The target is the bacterial circadian clock protein KaiB.

Target sequence: MASDFSKDPSPRLDPSPPIHHKQNEFYVLYLYVAGSNSHSRWAINELESICSEYLPGRHEIRIIDIYEHPDLAESERIVATPTLIKKLPPPLRKFIGDLSDRESILIGLDIW

Starting nanobody, numbered sequentially along the chain: EVQLVESGGGLVQAGGSLRLSCVASGIGPHMPIVAWYRQPPGNERDWVATIYKTLIYYADSVKGRFTVSRDNAKNTLYLQMNSLEPEDTATYYCWDLFINIWGQGTLVTVSS

Structure prediction before any mutation:
Amino acid sequence: MASDFSKDPSPRLDPSPPIHHKQNEFYVLYLYVAGSNSHSRWAINELESICSEYLPGRHEIRIIDIYEHPDLAESERIVATPTLIKKLPPPLRKFIGDLSDRESILIGLDIW
Amino acid sequence: EVQLVESGGGLVQAGGSLRLSCVASGIGPHMPIVAWYRQPPGNERDWVATIYKTLIYYADSVKGRFTVSRDNAKNTLYLQMNSLEPEDTATYYCWDLFINIWGQGTLVTVSS
């Protein structure tokens, strides 16, 4: 189960469901993984599957290997992998774990 | 590494206008996903606007009054603020969401 997260200086996260803006918004999603292993590959495939099914044509996925980009992992305070961060649309949302609970991810991403 | 510097803040009377700038410098991509935030005195930072490519999002409280634009040749993000009210008084920050860095802020004071 992923949880909401904010940074210091912290933007205010909106914990409520979307007010009026979700159906055609473009999603930018960063997935942080640790190396090339079966856990990383599964998380990548699951995210791609979710986006293809629910966000066709309106998503961009960036895979970040924390061993190749330790500065990005540090700045985002990645404490476990995989971690998924929704950079767009606002607000930011952070999901820690293997993405196995698809419905929780969909709800947290506000995908309708 | 990228650094951000905001400028253009100052004292203005209610109903007035200001234009803020955020200039990115240093090595690396400059503001591929970038936002304006503001911190009113004694309060937490509030989201103002986000720009990614041609996608622009505004907080409801500023929609119609504030306009974001950018000049990629100068690595500069602008915030045009019109019809200012005292509640717009805050330190305004730009935030590079790609590398998770903030500028140092520029103070806007709107007097009644």

Nothing here is measured in a lab: structures and binding outcomes alike are a model's predictions.

Q: In the first round, does Leu97→Tyr in the binder's CDR3 weaken binding?

A: Yes, it is predicted to. Leu97 makes a backbone hydrogen bond to KaiB's Lys87, but with tyrosine the model cannot place the binder reliably. The larger ring may not fit beside that bond. The starting design remains the reference, the best so far, on which each round builds.

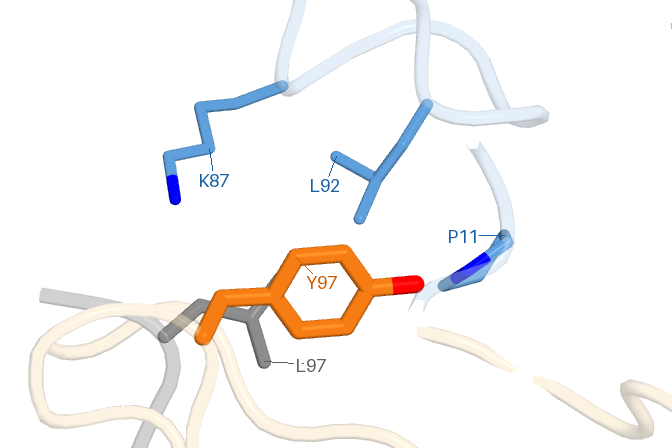
Leu97→Tyr near KaiB's Lys87 and Leu92, with the old side chain gray, the new one orange and target residues blue. The close-ups each come from a single predicted structure, whose polar contacts are dashed; the text counts only contacts that most of the models share.

Q: If you try Tyr52→Trp and Tyr57→Ala in CDR2, what would you anticipate?

A: A decline in predicted binding. Tyr52 lies against KaiB's Phe26, Val28 and Leu88 and hydrogen-bonds to its Glu60, while Tyr57 rests on its Pro89 and Pro90. The variant has no dependable pose. Losing either the hydroxyl at 52 or the ring at 57 could be responsible.

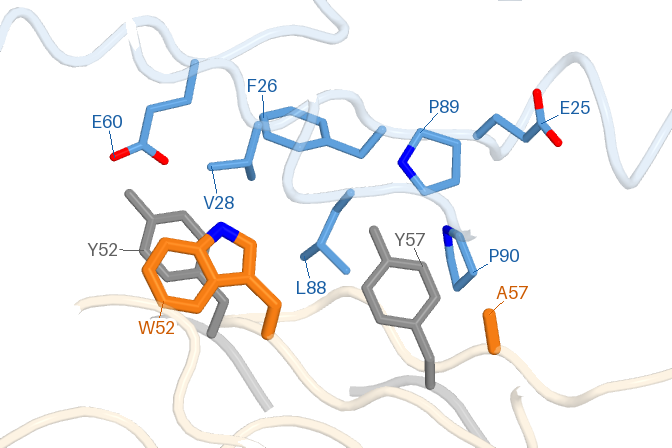
Tyr52→Trp and Tyr57→Ala, with KaiB's Phe26, Val28, Glu60 and Pro90.

Q: Does the binder bind KaiB better with Tyr57→Arg in CDR2 and Phe98→Asp in CDR3?

A: Yes, far better, the model predicts. Arg57 leaves the prolines for a salt bridge with KaiB's Glu25. Phe98 only packs against the target's Tyr30 and Arg62, whereas Asp98 keeps the Tyr30 contact, hydrogen-bonds to it and forms a salt bridge with Arg62.

The binder shifts, parting its Ile33 from KaiB's Leu88 and its Tyr52 from KaiB's Phe26. Complementary charges plausibly outweigh that lost packing, though neither substitution can be credited alone. Both enter the reference.

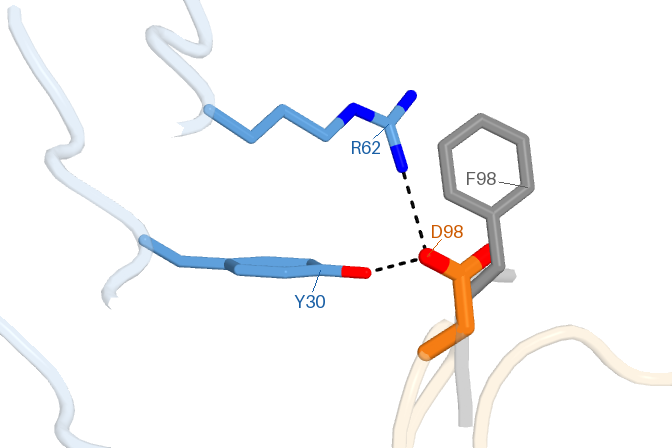
Phe98→Asp beside KaiB's Tyr30 and Arg62.

Q: Do Thr54→Glu and Leu55→Thr in CDR2 make the binder less effective?

A: No, it is predicted to be more effective. Position 54 has no stable target contact before or after, and Thr55 gives up leucine's packing against KaiB's Phe26. The pose adjusts so that the binder's Ile33 meets the target's Leu88 again. That may help, but the substituted residues' own contacts don't explain the gain. Both are carried forward.

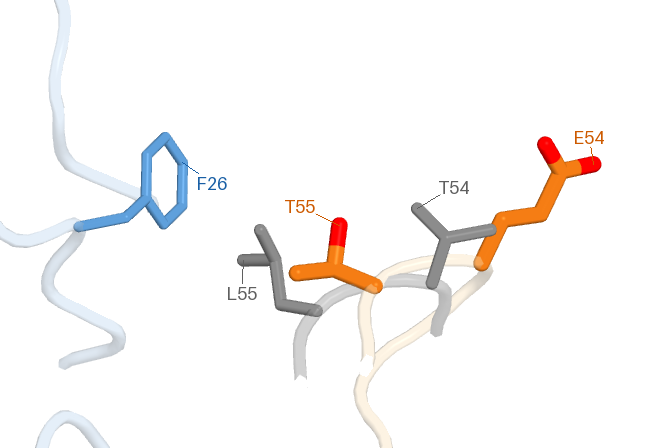
Leu55→Thr and Thr54→Glu, shown with KaiB's Phe26.

Q: Do Asp98→Trp and Ile99→Gly in CDR3 weaken binding?

A: Yes, predicted binding falls steeply. Trp98 spreads over KaiB's Tyr30, Arg62, His69 and Leu72 in a shifted pose, but loses aspartate's hydrogen bond and salt bridge. Gly99 keeps a backbone hydrogen bond to the target's Ser75, without isoleucine's packing on Leu72. A broad ring apparently cannot make up for these losses.

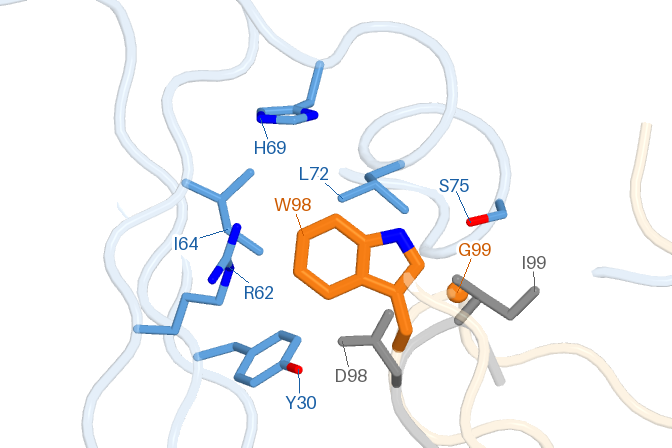
Asp98→Trp and Ile99→Gly among KaiB's Tyr30, Arg62, His69, Leu72 and Ser75.

Q: What would you expect from Tyr52→Leu in CDR2 with Leu97→Lys in CDR3?

A: A large drop in modelled binding. No trustworthy pose emerges, so any explanation is tentative. Leucine cannot reproduce Tyr52's hydrogen bond to KaiB's Glu60, and lysine brings a positive charge to where Leu97 touches the target's similarly charged Lys87.

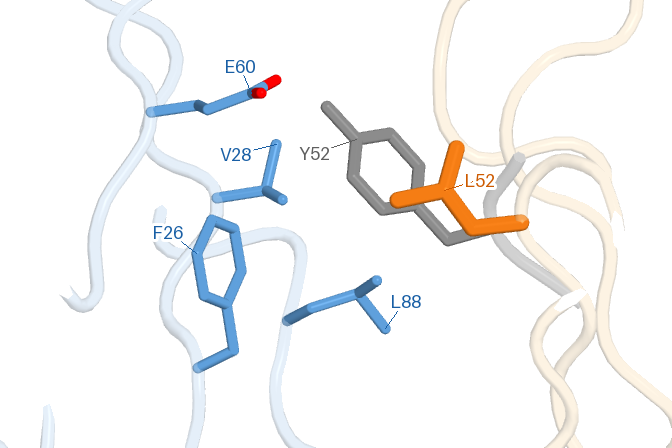
Tyr52→Leu, overlaid on the earlier design's pose, with KaiB's Phe26, Val28, Glu60 and Leu88.

Q: Is binding better with Tyr52→Ile and Arg57→Tyr in CDR2?

A: No, it is predicted to be much worse. Ile52 touches KaiB's Phe26 and Glu60 but makes no hydrogen bond. Tyr57 also settles against Phe26, giving up the salt bridge to the target's Glu25. As the binder shifts, its Ile33 leaves KaiB's Tyr30 and Leu88. Packing alone seems a poor match for these acidic target residues.

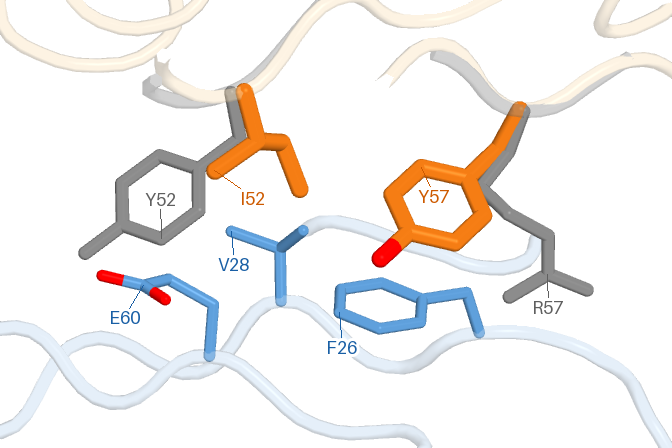
Tyr52→Ile and Arg57→Tyr near KaiB's Phe26, Val28 and Glu60, with the old binder overlaid on the new pose.

Q: Does Tyr52→Gly alone render the binder less effective?

A: Yes, far less effective in the prediction. Glycine only grazes KaiB's Glu60, the hydrogen bond and the packing on its Val28 and Leu88 disappear, and the binder docks differently. This round isolates Tyr52, whose value probably lies in combining a ring for the hydrophobic strand residues with a hydroxyl for the nearby carboxylate.

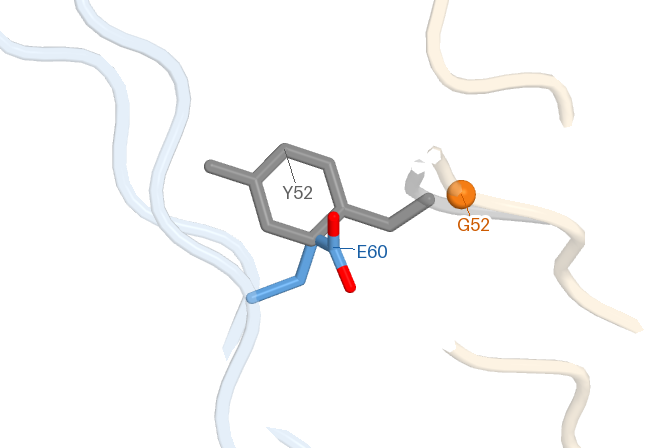
Tyr52→Gly and KaiB's Glu60, with the old binder superimposed on the new pose.

Q: Does Ile99→Asn in CDR3 weaken binding?

A: Yes, severely, according to the model, which finds no convincing pose. Ile99 sits against a KaiB helix, touching Leu72 and making a backbone hydrogen bond to Ser75. Asparagine is similar in size but polar, so it is probably a poor partner for that leucine.

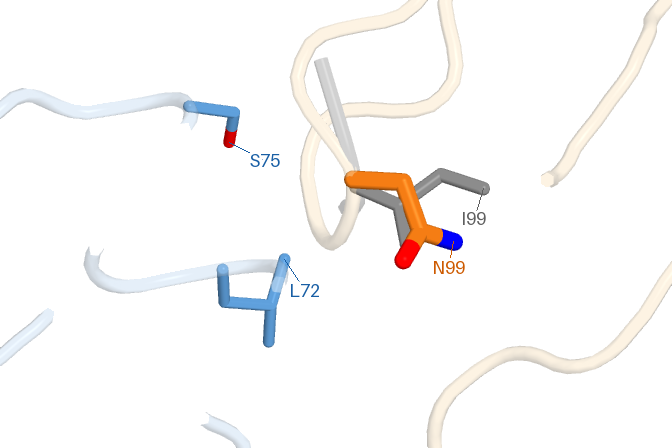
Ile99→Asn beside KaiB's Leu72 and Ser75.

Q: If you try Tyr52→Ser with Ile99→Val, what outcome would you anticipate?

A: A steep predicted decline. The binder adopts a different pose, where Ser52 scarcely reaches KaiB's Glu60. Val99 still touches the target's Leu72 but loses the backbone bond to Ser75. Serine's hydroxyl likely sits on too short a side chain to replace tyrosine's, though valine may share the blame.

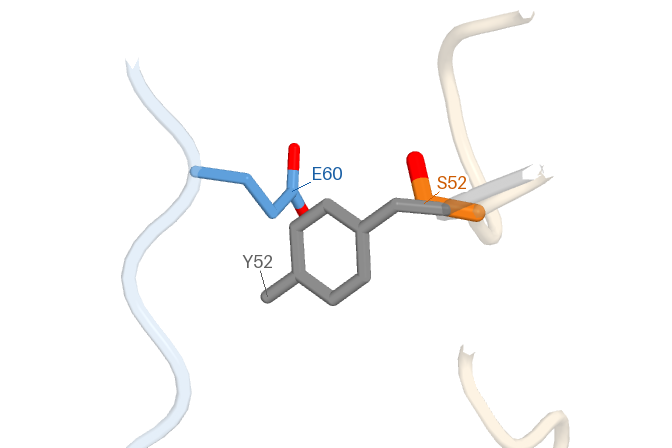
Tyr52→Ser and KaiB's Glu60, with the old binder placed on the new pose.

Q: Does the binder do better with Ile33→Ser in CDR1 and Arg57→Met in CDR2?

A: No, computed binding is far worse. Ile33 nestles against KaiB's Tyr30, Lys87 and Leu88, while the small, polar serine holds no lasting contact. Met57 trades the salt bridge with the target's Glu25 for packing on Leu88. The pose shifts too, separating the binder's Tyr37 and Trp95 from KaiB's Asp14, so several losses may contribute.

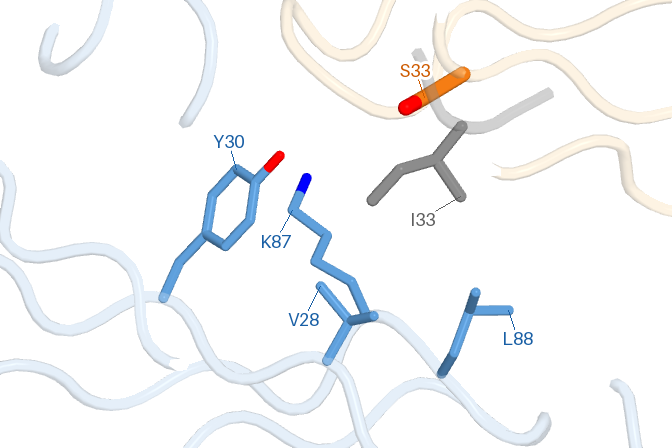
Ile33→Ser among KaiB's Val28, Tyr30, Lys87 and Leu88.

Q: Do Arg57→Ser and Asp98→Asn make the binder less effective?

A: Yes, by a wide margin in the model. Ser57 loses touch with KaiB's Glu25. Asn98 hydrogen-bonds to the target's Tyr30 and Arg62, but a neutral amide cannot form a salt bridge. This suggests that charge matters at one or both positions.

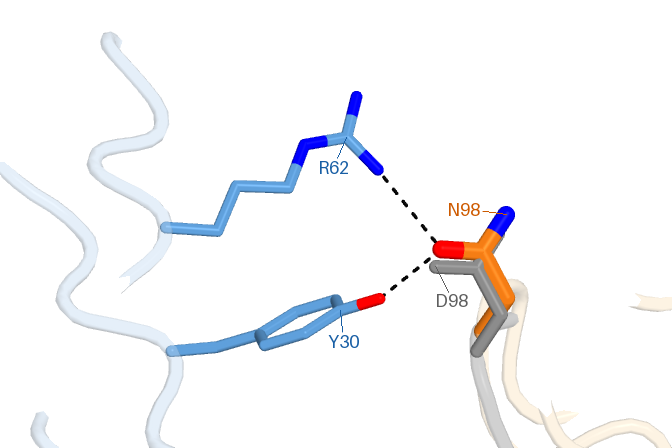
Asp98→Asn with KaiB's Tyr30 and Arg62.

Q: Does Trp95→Ala in CDR3 weaken binding?

A: No, it strengthens predicted binding. Trp95 leans on KaiB's loop residues Asp14 and Leu92, whereas alanine makes no consistent contact. The binder shifts: its Leu97 now packs against the target's Leu92 instead of Lys87, and its Tyr37 loses a hydrogen bond to Asp14. Removing bulk may let CDR3 settle more comfortably, though the contacts alone don't account for the gain. Ala95 joins the reference.

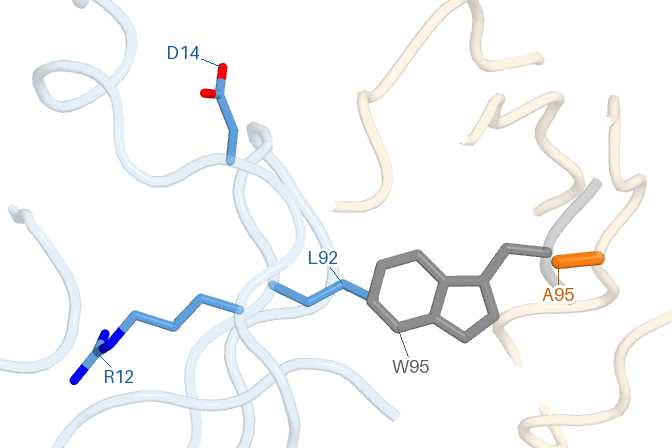
Trp95→Ala near KaiB's Arg12, Asp14 and Leu92.

Q: What would you expect from Tyr52→Ile together with Leu97→Ile?

A: A large decline in predicted binding. In a different pose, Ile52 touches KaiB's Val28 and Glu60 without the hydrogen bond. Ile97 keeps the backbone bond to the target's Lys87 and packs against Lys87 and Leu88 instead of Leu92. The result fits the other Tyr52 replacements, but Ile97's share is unknown.

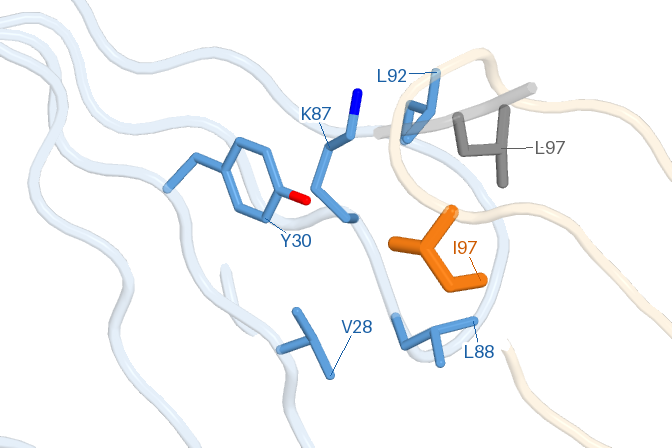
Leu97→Ile with KaiB's Lys87, Leu88 and Leu92.

Q: Is binding better with Lys53→Gly in CDR2 and Ile99→Gly in CDR3?

A: No, the prediction is much worse. Lys53's salt bridge to KaiB's Glu60 vanishes. The binder docks differently, with Gly99 away from the target's Leu72 and Ser75 and merely brushing its Pro90 and Pro91. Glycine probably removes an anchor from each loop and may make both floppier.

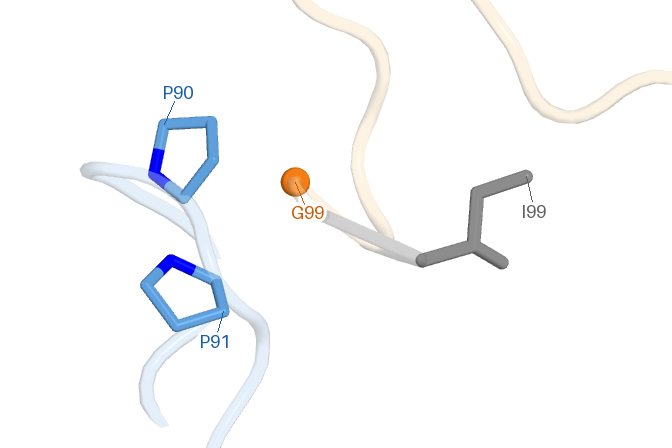
Ile99→Gly near KaiB's Pro90 and Pro91, with the old binder overlaid on the new pose.

Q: Do Leu97→Asp and Asn100→Ser in CDR3 render the binder less effective?

A: Yes, far less, according to the model, which cannot settle on a pose. Aspartate puts a charge where Leu97 meets KaiB's hydrophobic Leu92. Serine may be too short to copy Asn100, which hydrogen-bonds to the backbone of the target's Ser75 and rests against Glu76.

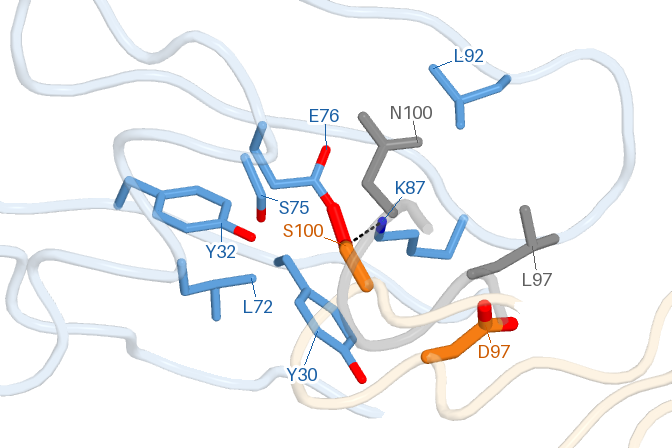
Asn100→Ser and Leu97→Asp with KaiB's Ser75, Glu76, Lys87 and Leu92.

Q: Do Thr55→Arg in CDR2 and Ile99→Arg in CDR3 weaken binding?

A: Yes, modelled binding is weaker. In a shifted pose, Arg55 gains contact with KaiB's Phe26, and Arg99 preserves both the packing on its Leu72 and the backbone bond to its Ser75. The contacts don't explain the decline, although placing charges against hydrophobic residues may carry a cost.

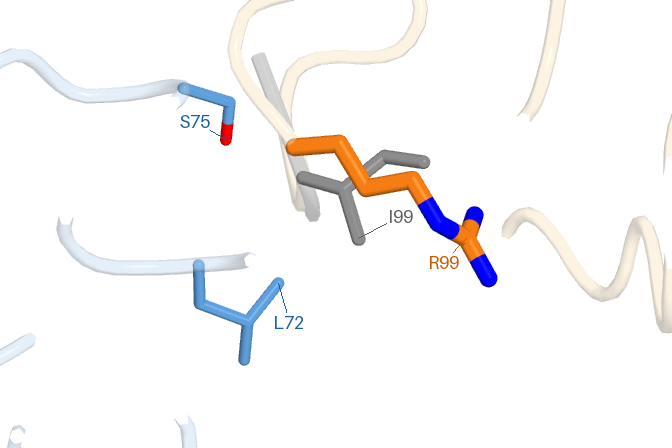
Ile99→Arg beside KaiB's Leu72 and Ser75.

Q: If you try Asn100→Gln in CDR3, what would you anticipate?

A: A large predicted decline. Gln100 lies against KaiB's Ser75 and Glu76 but loses the hydrogen bond to Ser75's backbone. The binder shifts and its Tyr37 regains a hydrogen bond to the target's Asp14, evidently without compensating. The extra methylene probably moves the amide out of position.

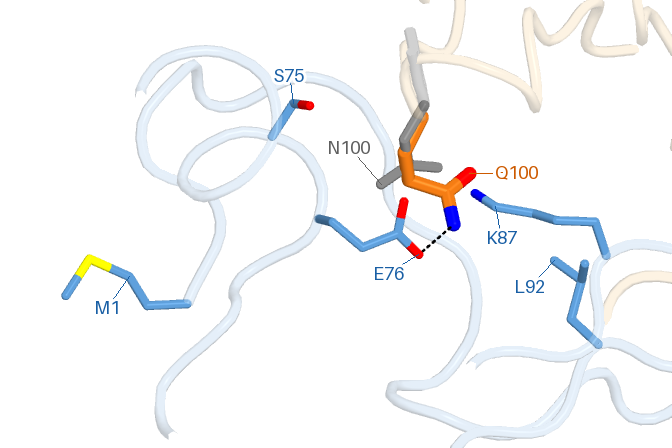
Asn100→Gln near KaiB's Ser75 and Glu76.

The best design overall carries Thr54→Glu, Leu55→Thr, Tyr57→Arg, Trp95→Ala and Phe98→Asp. It is predicted to bind far better than the start, with a confidently modelled interface.

Final sequence: EVQLVESGGGLVQAGGSLRLSCVASGIGPHMPIVAWYRQPPGNERDWVATIYKETIRYADSVKGRFTVSRDNAKNTLYLQMNSLEPEDTATYYCADLDINIWGQGTLVTVSS

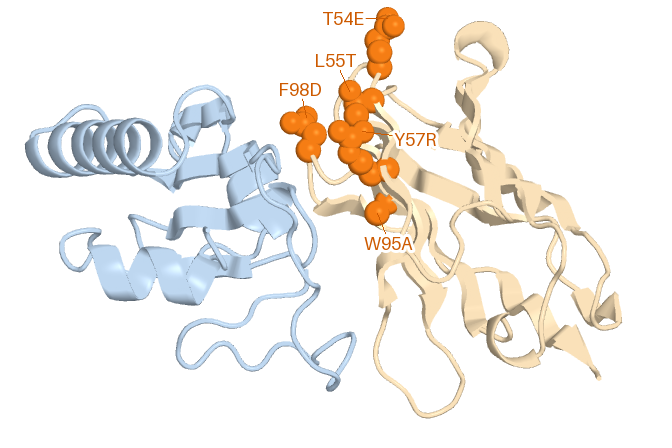
The final complex, with KaiB pale blue, the binder pale orange and side chains that differ from the start as orange spheres.

So what does KaiB want from a binder? Along its strands, the predictions favor hydrophobic packing paired with well-placed polar groups. The binder's Tyr52 covers KaiB's Phe26, Val28 and Leu88 and joins the positively charged Lys53 in engaging the target's Glu60. The binder's hydrophobic Ile33 meets KaiB's Tyr30, Lys87 and Leu88, and its acidic Asp98 pairs with KaiB's Tyr30 and Arg62. Arg57 accompanies Asp98 in the largest gain, though its salt bridge is not among the final contacts.

Elsewhere in CDR3, the predictions favor Leu97 beside KaiB's Lys87 and Leu92, hydrophobic Ile99 against its Leu72, and the short amide of Asn100 at its Ser75 backbone. They prefer alanine to tryptophan at binder position 95, and accept polar residues at 54 and 55.

They argue against replacing Tyr52, making 99 polar or lengthening 100. Paired substitutions also caution against charge at 97, glycine at contact positions and neutralizing 57 and 98 together. Extra packing is seldom a good predicted trade for a well-placed hydrogen bond or salt bridge.